Scientist: The target is a bacterial putative pre-16S rRNA nuclease.

Target sequence: MVINRLPTDCSKPVTVMSFDYGTVKIGIAIGQSISSTAEPLTIIKAKDGIPDWSQITSLIESWDPDFFVVGLPYNLDGSNSEFLQRALKFANRLNGRFNIPTFGIDESLSSETAKEKYKIGSLKNTIRKEIDDVAAQIILETWFSEYNKNTSLDQAR

Starting minibinder: VFMRRLKAIMFDVAQGGDSKEVLPQIFEFIDELKKALDKAEADDADDADDDDDEDYIRRLRWMIDQLEAIVEFIEERAAQ

Predicted complex (target, then binder):
Amino acid sequence: MVINRLPTDCSKPVTVMSFDYGTVKIGIAIGQSISSTAEPLTIIKAKDGIPDWSQITSLIESWDPDFFVVGLPYNLDGSNSEFLQRALKFANRLNGRFNIPTFGIDESLSSETAKEKYKIGSLKNTIRKEIDDVAAQIILETWFSEYNKNTSLDQAR
Amino acid sequence: VFMRRLKAIMFDVAQGGDSKEVLPQIFEFIDELKKALDKAEADDADDADDDDDEDYIRRLRWMIDQLEAIVEFIEERAAQ
């Protein structure tokens, strides 16, 4: 199962919904490519990696994303990890169910970055709001950096 | 309607739209969104259990944030 990192045409302005996939929880963020900004949106539950798809349908209807981006959890040995295969399957299901172009990006450092952002708020809430949606935000902002870099290459003269 | 306007602005900005023409449109849209947000927040305070109102408020805030980020992008481009 193979997923592209970027569309062939990176010149279009897009709104994008990103996913920090997990078997228990899925973090979701929304952003736009012009300013390369994303915001955490929500965290939804999954049962053995399968979400309530109606929740994702409702988000799509509300936010009208042009693309999806899924974080890909590569492991240190670079081998076929069970989590990577589940994330790839999730991405394929997103594309198949909603007919929205779906891309993948390496998330191996996203969770650590999300923890740092959470700590920087200085308000270390004991409210256990998971950080999966912040991880999804970082995934998307990283993806926008790649997306806009390819736009710059296309504009080079 | 509001999301469609945002996407139209994003398209104009991506095409290198003239900041003197685009910025007034953005500021006008931000003002419209802020008025809609004030009204939605007042209505939500009257009925705190409506999930649809909370989603609408979140979208309005997000659109304002995106438009403000787009203004910064335009101003940075123009300053070069």

All structures and binding outcomes here are predictions from modeled complexes, not measurements.

With Val13→Phe and Arg58→Gln, would the binder hold the target more firmly?

Colleague: No, the prediction is less firmly, so the start remains the parent sequence. The mutations lie in helices 1 and 3, respectively. Neither design docks reliably, so contacts cannot explain the decline.

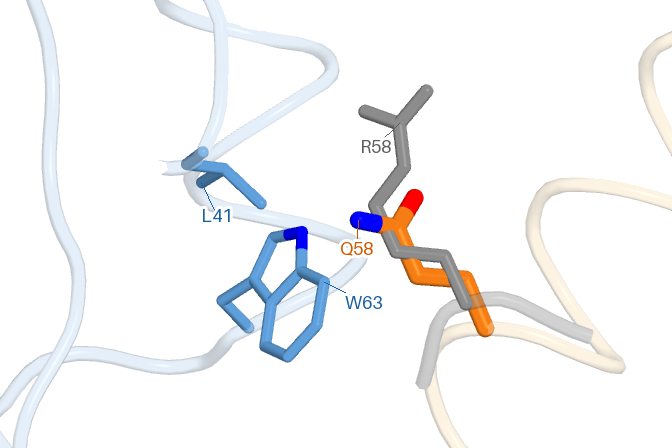
Binder Arg58→Gln, with the old side chain gray, the new one orange, and target Leu41 and Trp63 blue. These views use one predicted model apiece and draw its polar contacts as dashes; the description keeps to bonds found in a majority of the models.

Scientist: Do Ala14→Gln and Gln66→Asp disrupt association?

Colleague: No, predicted association is about the same, and neither is kept. Gln14 in helix 1 rests against target Pro13 and hydrogen-bonds to its backbone. Asp66 in helix 3 meets target Gln32 and hydrogen-bonds to Ser35. These contacts bring no evident advantage over the uncertainly placed parent sequence.

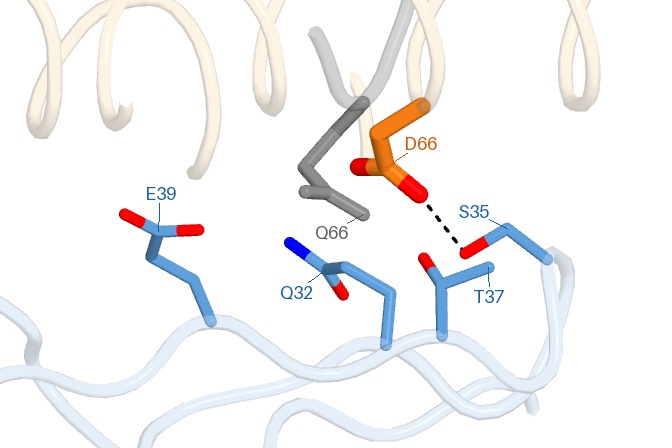
Binder Gln66→Asp with target Gln32, Ser35, Thr37 and Glu39.

Scientist: Are Met10→Phe and Phe73→Thr likely to reinforce the interaction?

Colleague: No, it is predicted to stay much as it is, so both are dropped. Helix 1 gains an aromatic ring and helix 3 loses one, but the binder's placement remains uncertain.

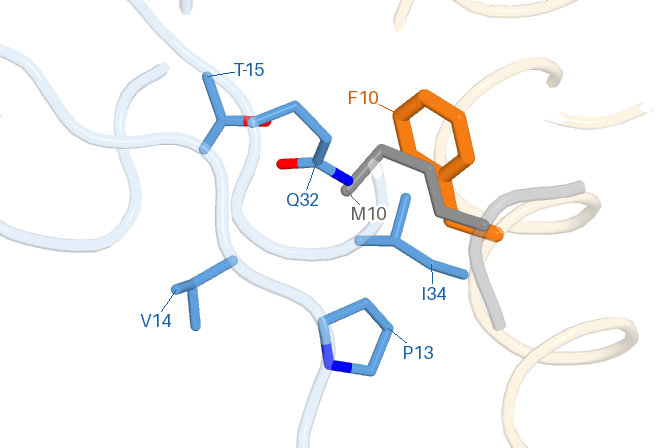
Binder Met10→Phe with target Pro13, Val14, Thr15, Gln32 and Ile34.

Scientist: Would Asp65→Arg give a firmer hold?

Colleague: Yes, a firmer hold is predicted, and Arg65 enters the parent sequence. The binder now has a defined placement, with this helix 3 arginine forming a salt bridge to target Glu39. Reversing the charge plausibly turns repulsion into attraction.

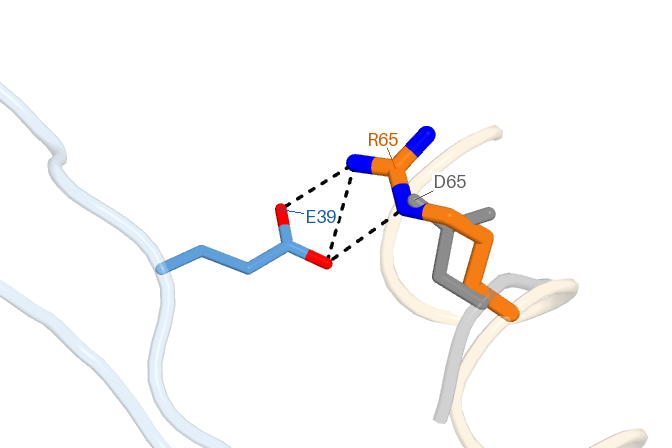
Binder Asp65→Arg with target Glu39.

Scientist: Do Arg58→Gln and Ala69→Leu disrupt association?

Colleague: No, they are predicted to promote it, and both carry forward. Arg58 lay against target Leu41 and hydrogen-bonded to the backbone of Pro40 and Leu41, whereas Gln58 rests on target Trp63. Ala69 only grazed target Ser35, while the larger leucine reaches Thr37.

Binder Gln66 also switches its hydrogen bond from target Thr37 to Glu39, binder Phe11 meets target Pro13, and binder Trp62 leaves Glu39. Neither mutation can take sole credit, and Gln58 appeared in an unfavorable pair earlier.

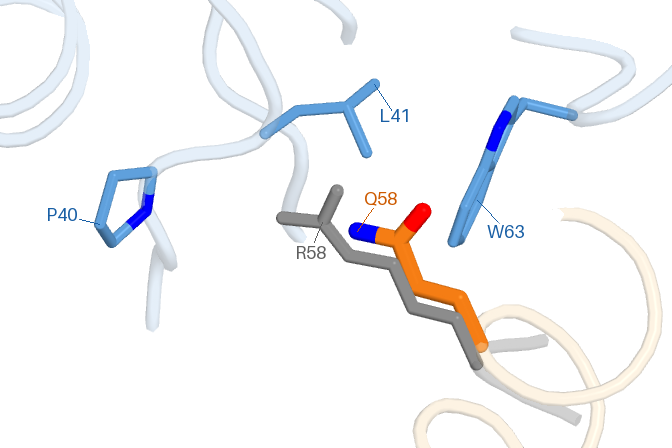
Binder Arg58→Gln with target Pro40, Leu41 and Trp63.

Scientist: Is Lys7→Arg likely to reinforce the interaction?

Colleague: No, it is predicted to undermine it, so Lys7 stays in helix 1. Both side chains form salt bridges with target Asp64 and Asp66 and hydrogen-bond to the Asp64 backbone. Arginine, however, loses lysine's packing against target Thr15 and Asp64, and binder Met10 loses Thr15 too. Shape seems to matter alongside charge.

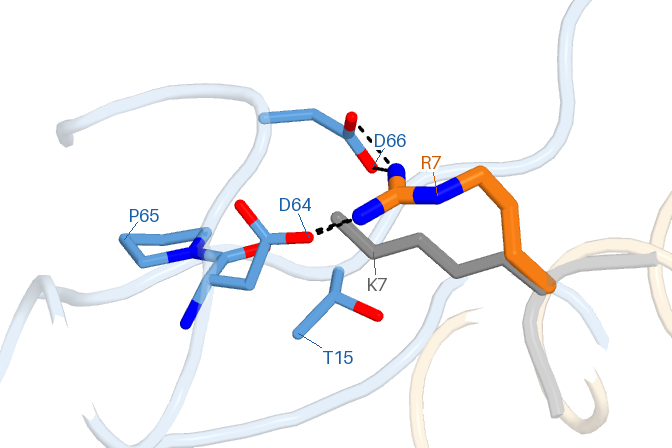
Binder Lys7→Arg with target Thr15, Asp64, Pro65 and Asp66.

Scientist: With Gln66→Asn and Leu69→Phe, would the binder hold on more firmly?

Colleague: No, far less firmly in the prediction, and both are discarded. Gln66 hydrogen-bonded to target Gln32 and Glu39, and Leu69 sat against Thr37; the variant has no dependable placement. The shorter amide may fall short of its partners, or the ring may crowd the surface, but this trial cannot separate them.

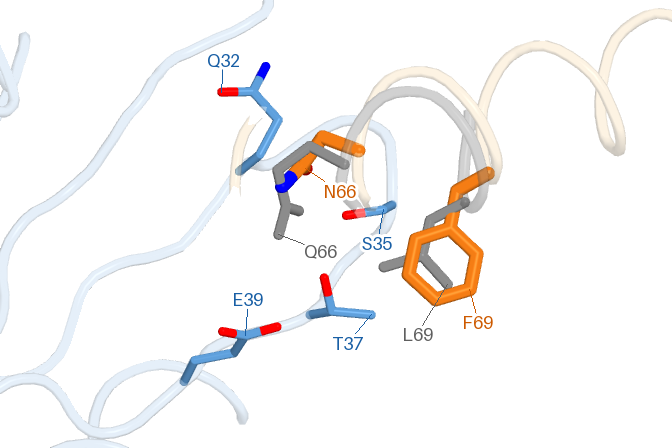
Binder Gln66→Asn and Leu69→Phe with target Gln32, Ser35, Thr37 and Glu39.

Scientist: Does Lys7→Leu disrupt association?

Colleague: Yes, severe disruption is predicted, so lysine remains. The binder no longer docks convincingly. Uncharged leucine cannot replace the salt bridges to target Asp64 and Asp66 or the backbone hydrogen bond, which suggests that these anchor helix 1.

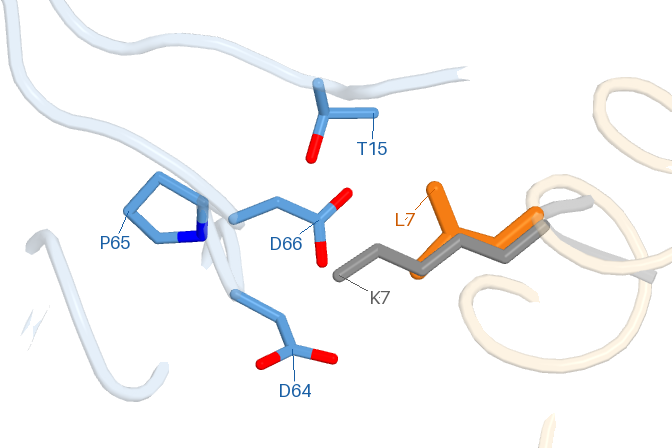
Binder Lys7→Leu, overlaid on the parent sequence's pose, with target Thr15, Asp64, Pro65 and Asp66.

Scientist: Is the interaction likely to be reinforced by Val1→Ser?

Colleague: Yes, reinforcement is predicted, and Ser1 is kept. Neither residue makes lasting contact with the target from this terminal loop, so the contacts do not explain the gain.

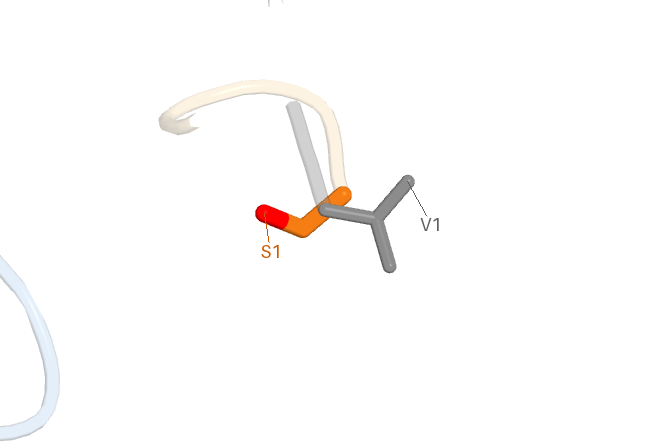
Binder Val1→Ser, with no target residue near enough to draw.

Scientist: Would Gln58→Glu and Arg65→Ala tighten the hold?

Colleague: No, the computed hold is far weaker, and the parent sequence stands. Glu58 still lies against target Trp63, but Ala65 merely brushes target Glu39. The salt bridge disappears, as does binder Gln66's hydrogen bond to Glu39. Those losses are a plausible cause, though the added negative charge at position 58 may contribute.

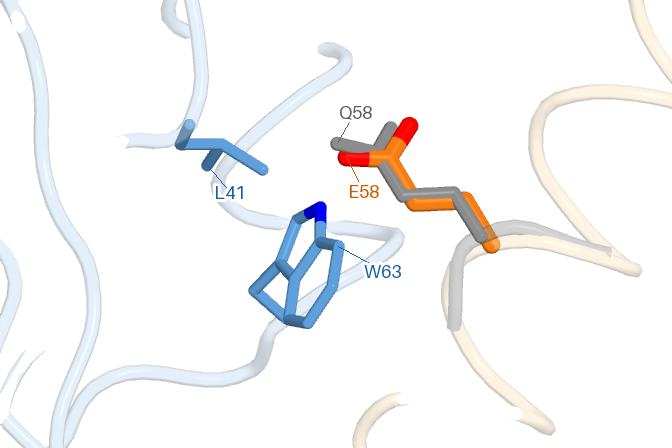
Binder Gln58→Glu with target Leu41 and Trp63.

Scientist: Does Leu69→Ile disrupt association?

Colleague: Yes, predicted association suffers greatly, so leucine stays. Leu69 sat against target Thr37, whereas isoleucine only skims Ser35 and Thr37, and binder Ile70 loses target Ile34. Branching closer to the backbone probably fits this spot poorly, despite the equal size.

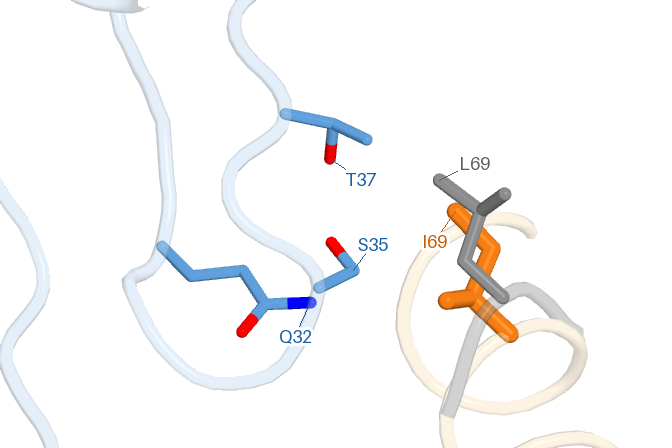
Binder Leu69→Ile with target Gln32, Ser35 and Thr37.

Scientist: Are Arg59→His and Arg65→Tyr likely to strengthen the interaction?

Colleague: No, they are predicted to undermine it badly, and neither is retained. His59 in helix 3 keeps arginine's packing against target Ser62 and Trp63, with the hydrogen bond now going to Ser62's backbone. Tyr65 touches target Glu39 but cannot form the salt bridge. Binder Gln66 also loses its bond to Glu39, and binder Gln58 leaves Trp63. Losing the charge at position 65 is again a suspect, though not isolated.

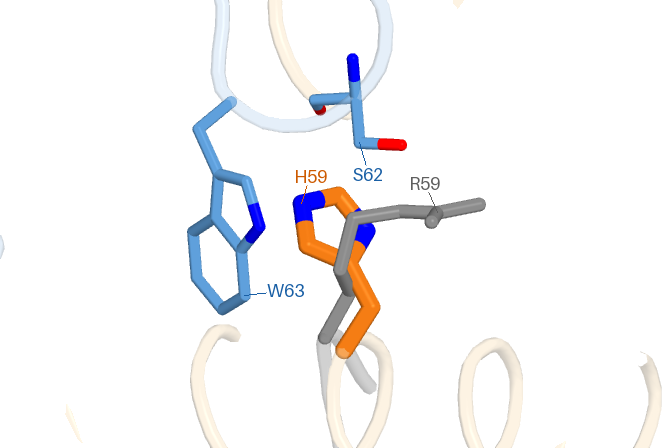
Binder Arg59→His with target Ser62 and Trp63.

Scientist: With Gly17→Lys and Arg59→Leu, would the binder hold more firmly?

Colleague: Yes, more firmly by prediction, and both join the parent sequence. Leu59 gives up the hydrogen bond to target Ser62 but still nestles against Ser62 and Trp63, while binder Met3 gains contact with target Asp64. Loop position 17 has no persistent target contact before or after. Leucine may suit the nonpolar tryptophan ring, but either mutation could be responsible.

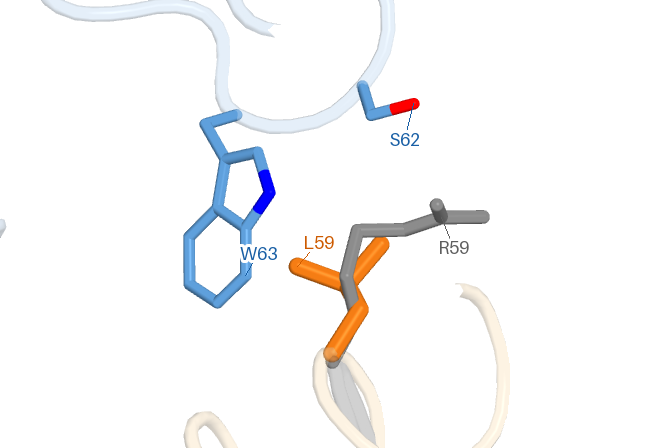
Binder Arg59→Leu with target Ser62 and Trp63.

Scientist: Do Met10→Thr and Val13→Met disrupt association?

Colleague: Yes, the modeled disruption is large, so both are rejected. In helix 1, Met10 spans target Pro13, Val14, Thr15, Gln32 and Ile34, while threonine reaches only Pro13 and Ile34. Met13 scarcely meets target Ile34, where valine was seated.

Binder Met3 and Lys7 lose packing with target Asp64 and Thr15, respectively, and binder Gln58 loses a hydrogen bond to the target's Leu41 backbone. New contacts from binder Trp62 to target Gln32 and Glu39, and from binder Gln66 to target Ser35, apparently cannot compensate.

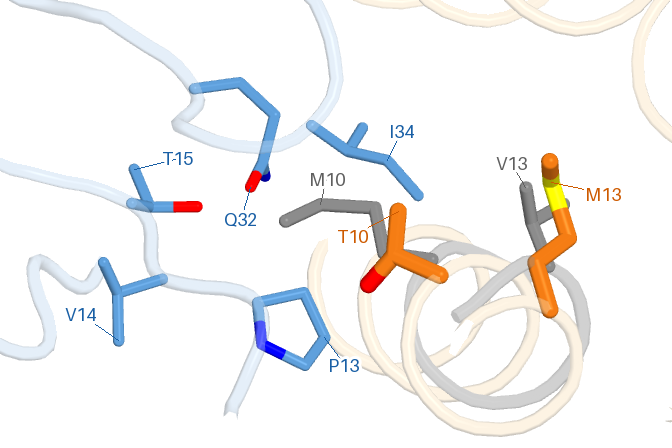
Binder Met10→Thr and Val13→Met with target Pro13, Val14, Thr15, Gln32 and Ile34.

Scientist: Is Leu59→Phe likely to reinforce the interaction?

Colleague: No, it is expected to stay about the same, so Leu59 remains. Phenylalanine keeps the contact with target Trp63 but loses Ser62. The larger ring seems to offer no net benefit.

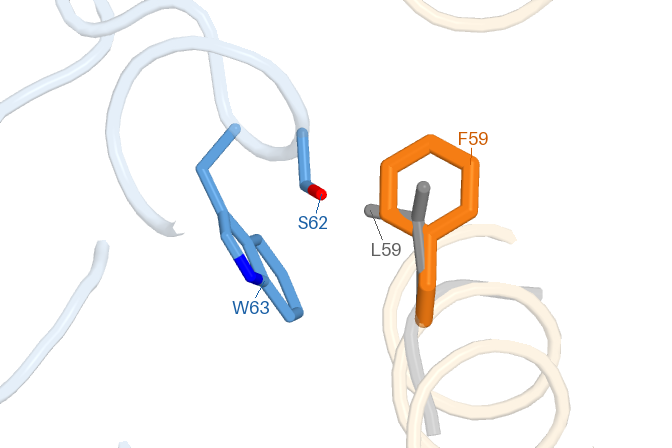
Binder Leu59→Phe with target Ser62 and Trp63.

Scientist: Would Gln58→Met and Ile70→Arg give a firmer hold?

Colleague: No, a far looser one is predicted, and neither is adopted. Gln58 touched target Trp63 and hydrogen-bonded to the Leu41 backbone, while Ile70 in helix 3 covered target Ile34. The variant cannot be placed reliably. Methionine cannot donate that hydrogen bond, and arginine would bring charge to a nonpolar patch, so either could be at fault.

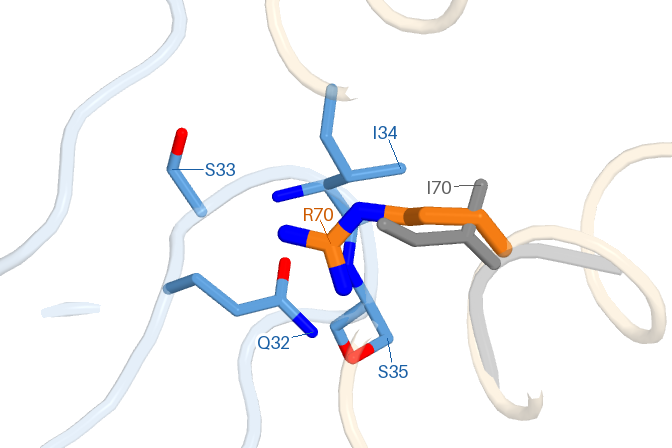
Binder Ile70→Arg, overlaid on the parent sequence's pose, with target Gln32, Ser33, Ile34 and Ser35.

Scientist: Does Ile70→Leu disrupt association?

Colleague: No, predicted association is essentially unaffected, and Ile70 stays. Leucine also rests against target Ile34. Binder Leu69 gains target Ser35, while binder Met3 loses target Asp64. This position appears to tolerate either branching pattern.

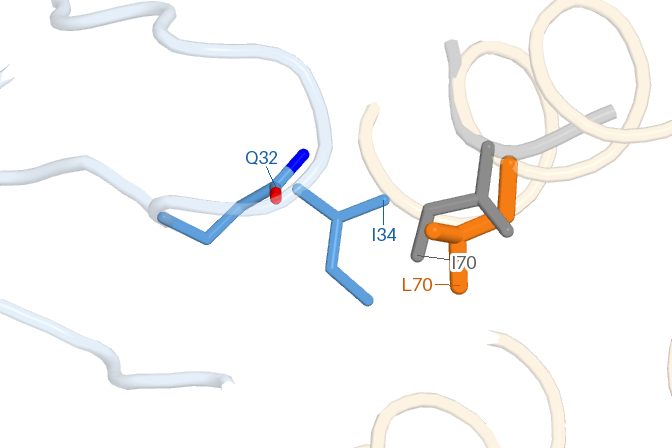
Binder Ile70→Leu with target Gln32 and Ile34.

Scientist: Which design is best overall?

Colleague: The one carrying Val1→Ser, Gly17→Lys, Arg58→Gln, Arg59→Leu, Asp65→Arg and Ala69→Leu. It is predicted to bind far better than the start, with a confidently modeled interface.

Final sequence: SFMRRLKAIMFDVAQGKDSKEVLPQIFEFIDELKKALDKAEADDADDADDDDDEDYIQLLRWMIRQLELIVEFIEERAAQ

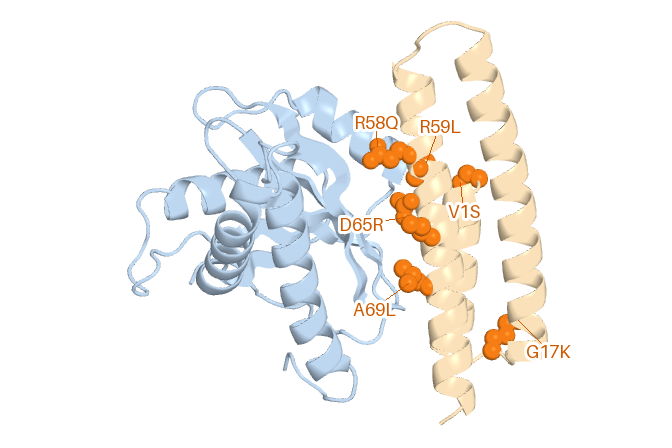
The final complex, with the target pale blue, the binder pale orange, and side chains that differ from the start as orange spheres.

Scientist: What does this target want from a binder?

Colleague: The predictions favor positive charges facing its acidic residues: binder Lys7 against target Asp64 and Asp66, and binder Arg65 against target Glu39. Binder glutamines supply hydrogen bonds, from position 66 to target Gln32 and Glu39, and from position 58 to the target's Leu41 backbone.

They also favor well-fitted nonpolar side chains along helices 1 and 3. Binder Met10, Val13, Ile70 and Phe73 surround target Ile34. Binder Met3, Leu59 and Trp62 meet target Trp63, and binder Leu69 covers target Thr37. Phenylalanine at 59 and leucine at 70 appear tolerable.

On the binder, the predictions argue against arginine or leucine at 7, aspartate at 65 and isoleucine at 69. With less certainty, because the mutations came in pairs, they also discourage a neutral residue at 65, shorter side chains at 10 or 66, and charge at 70.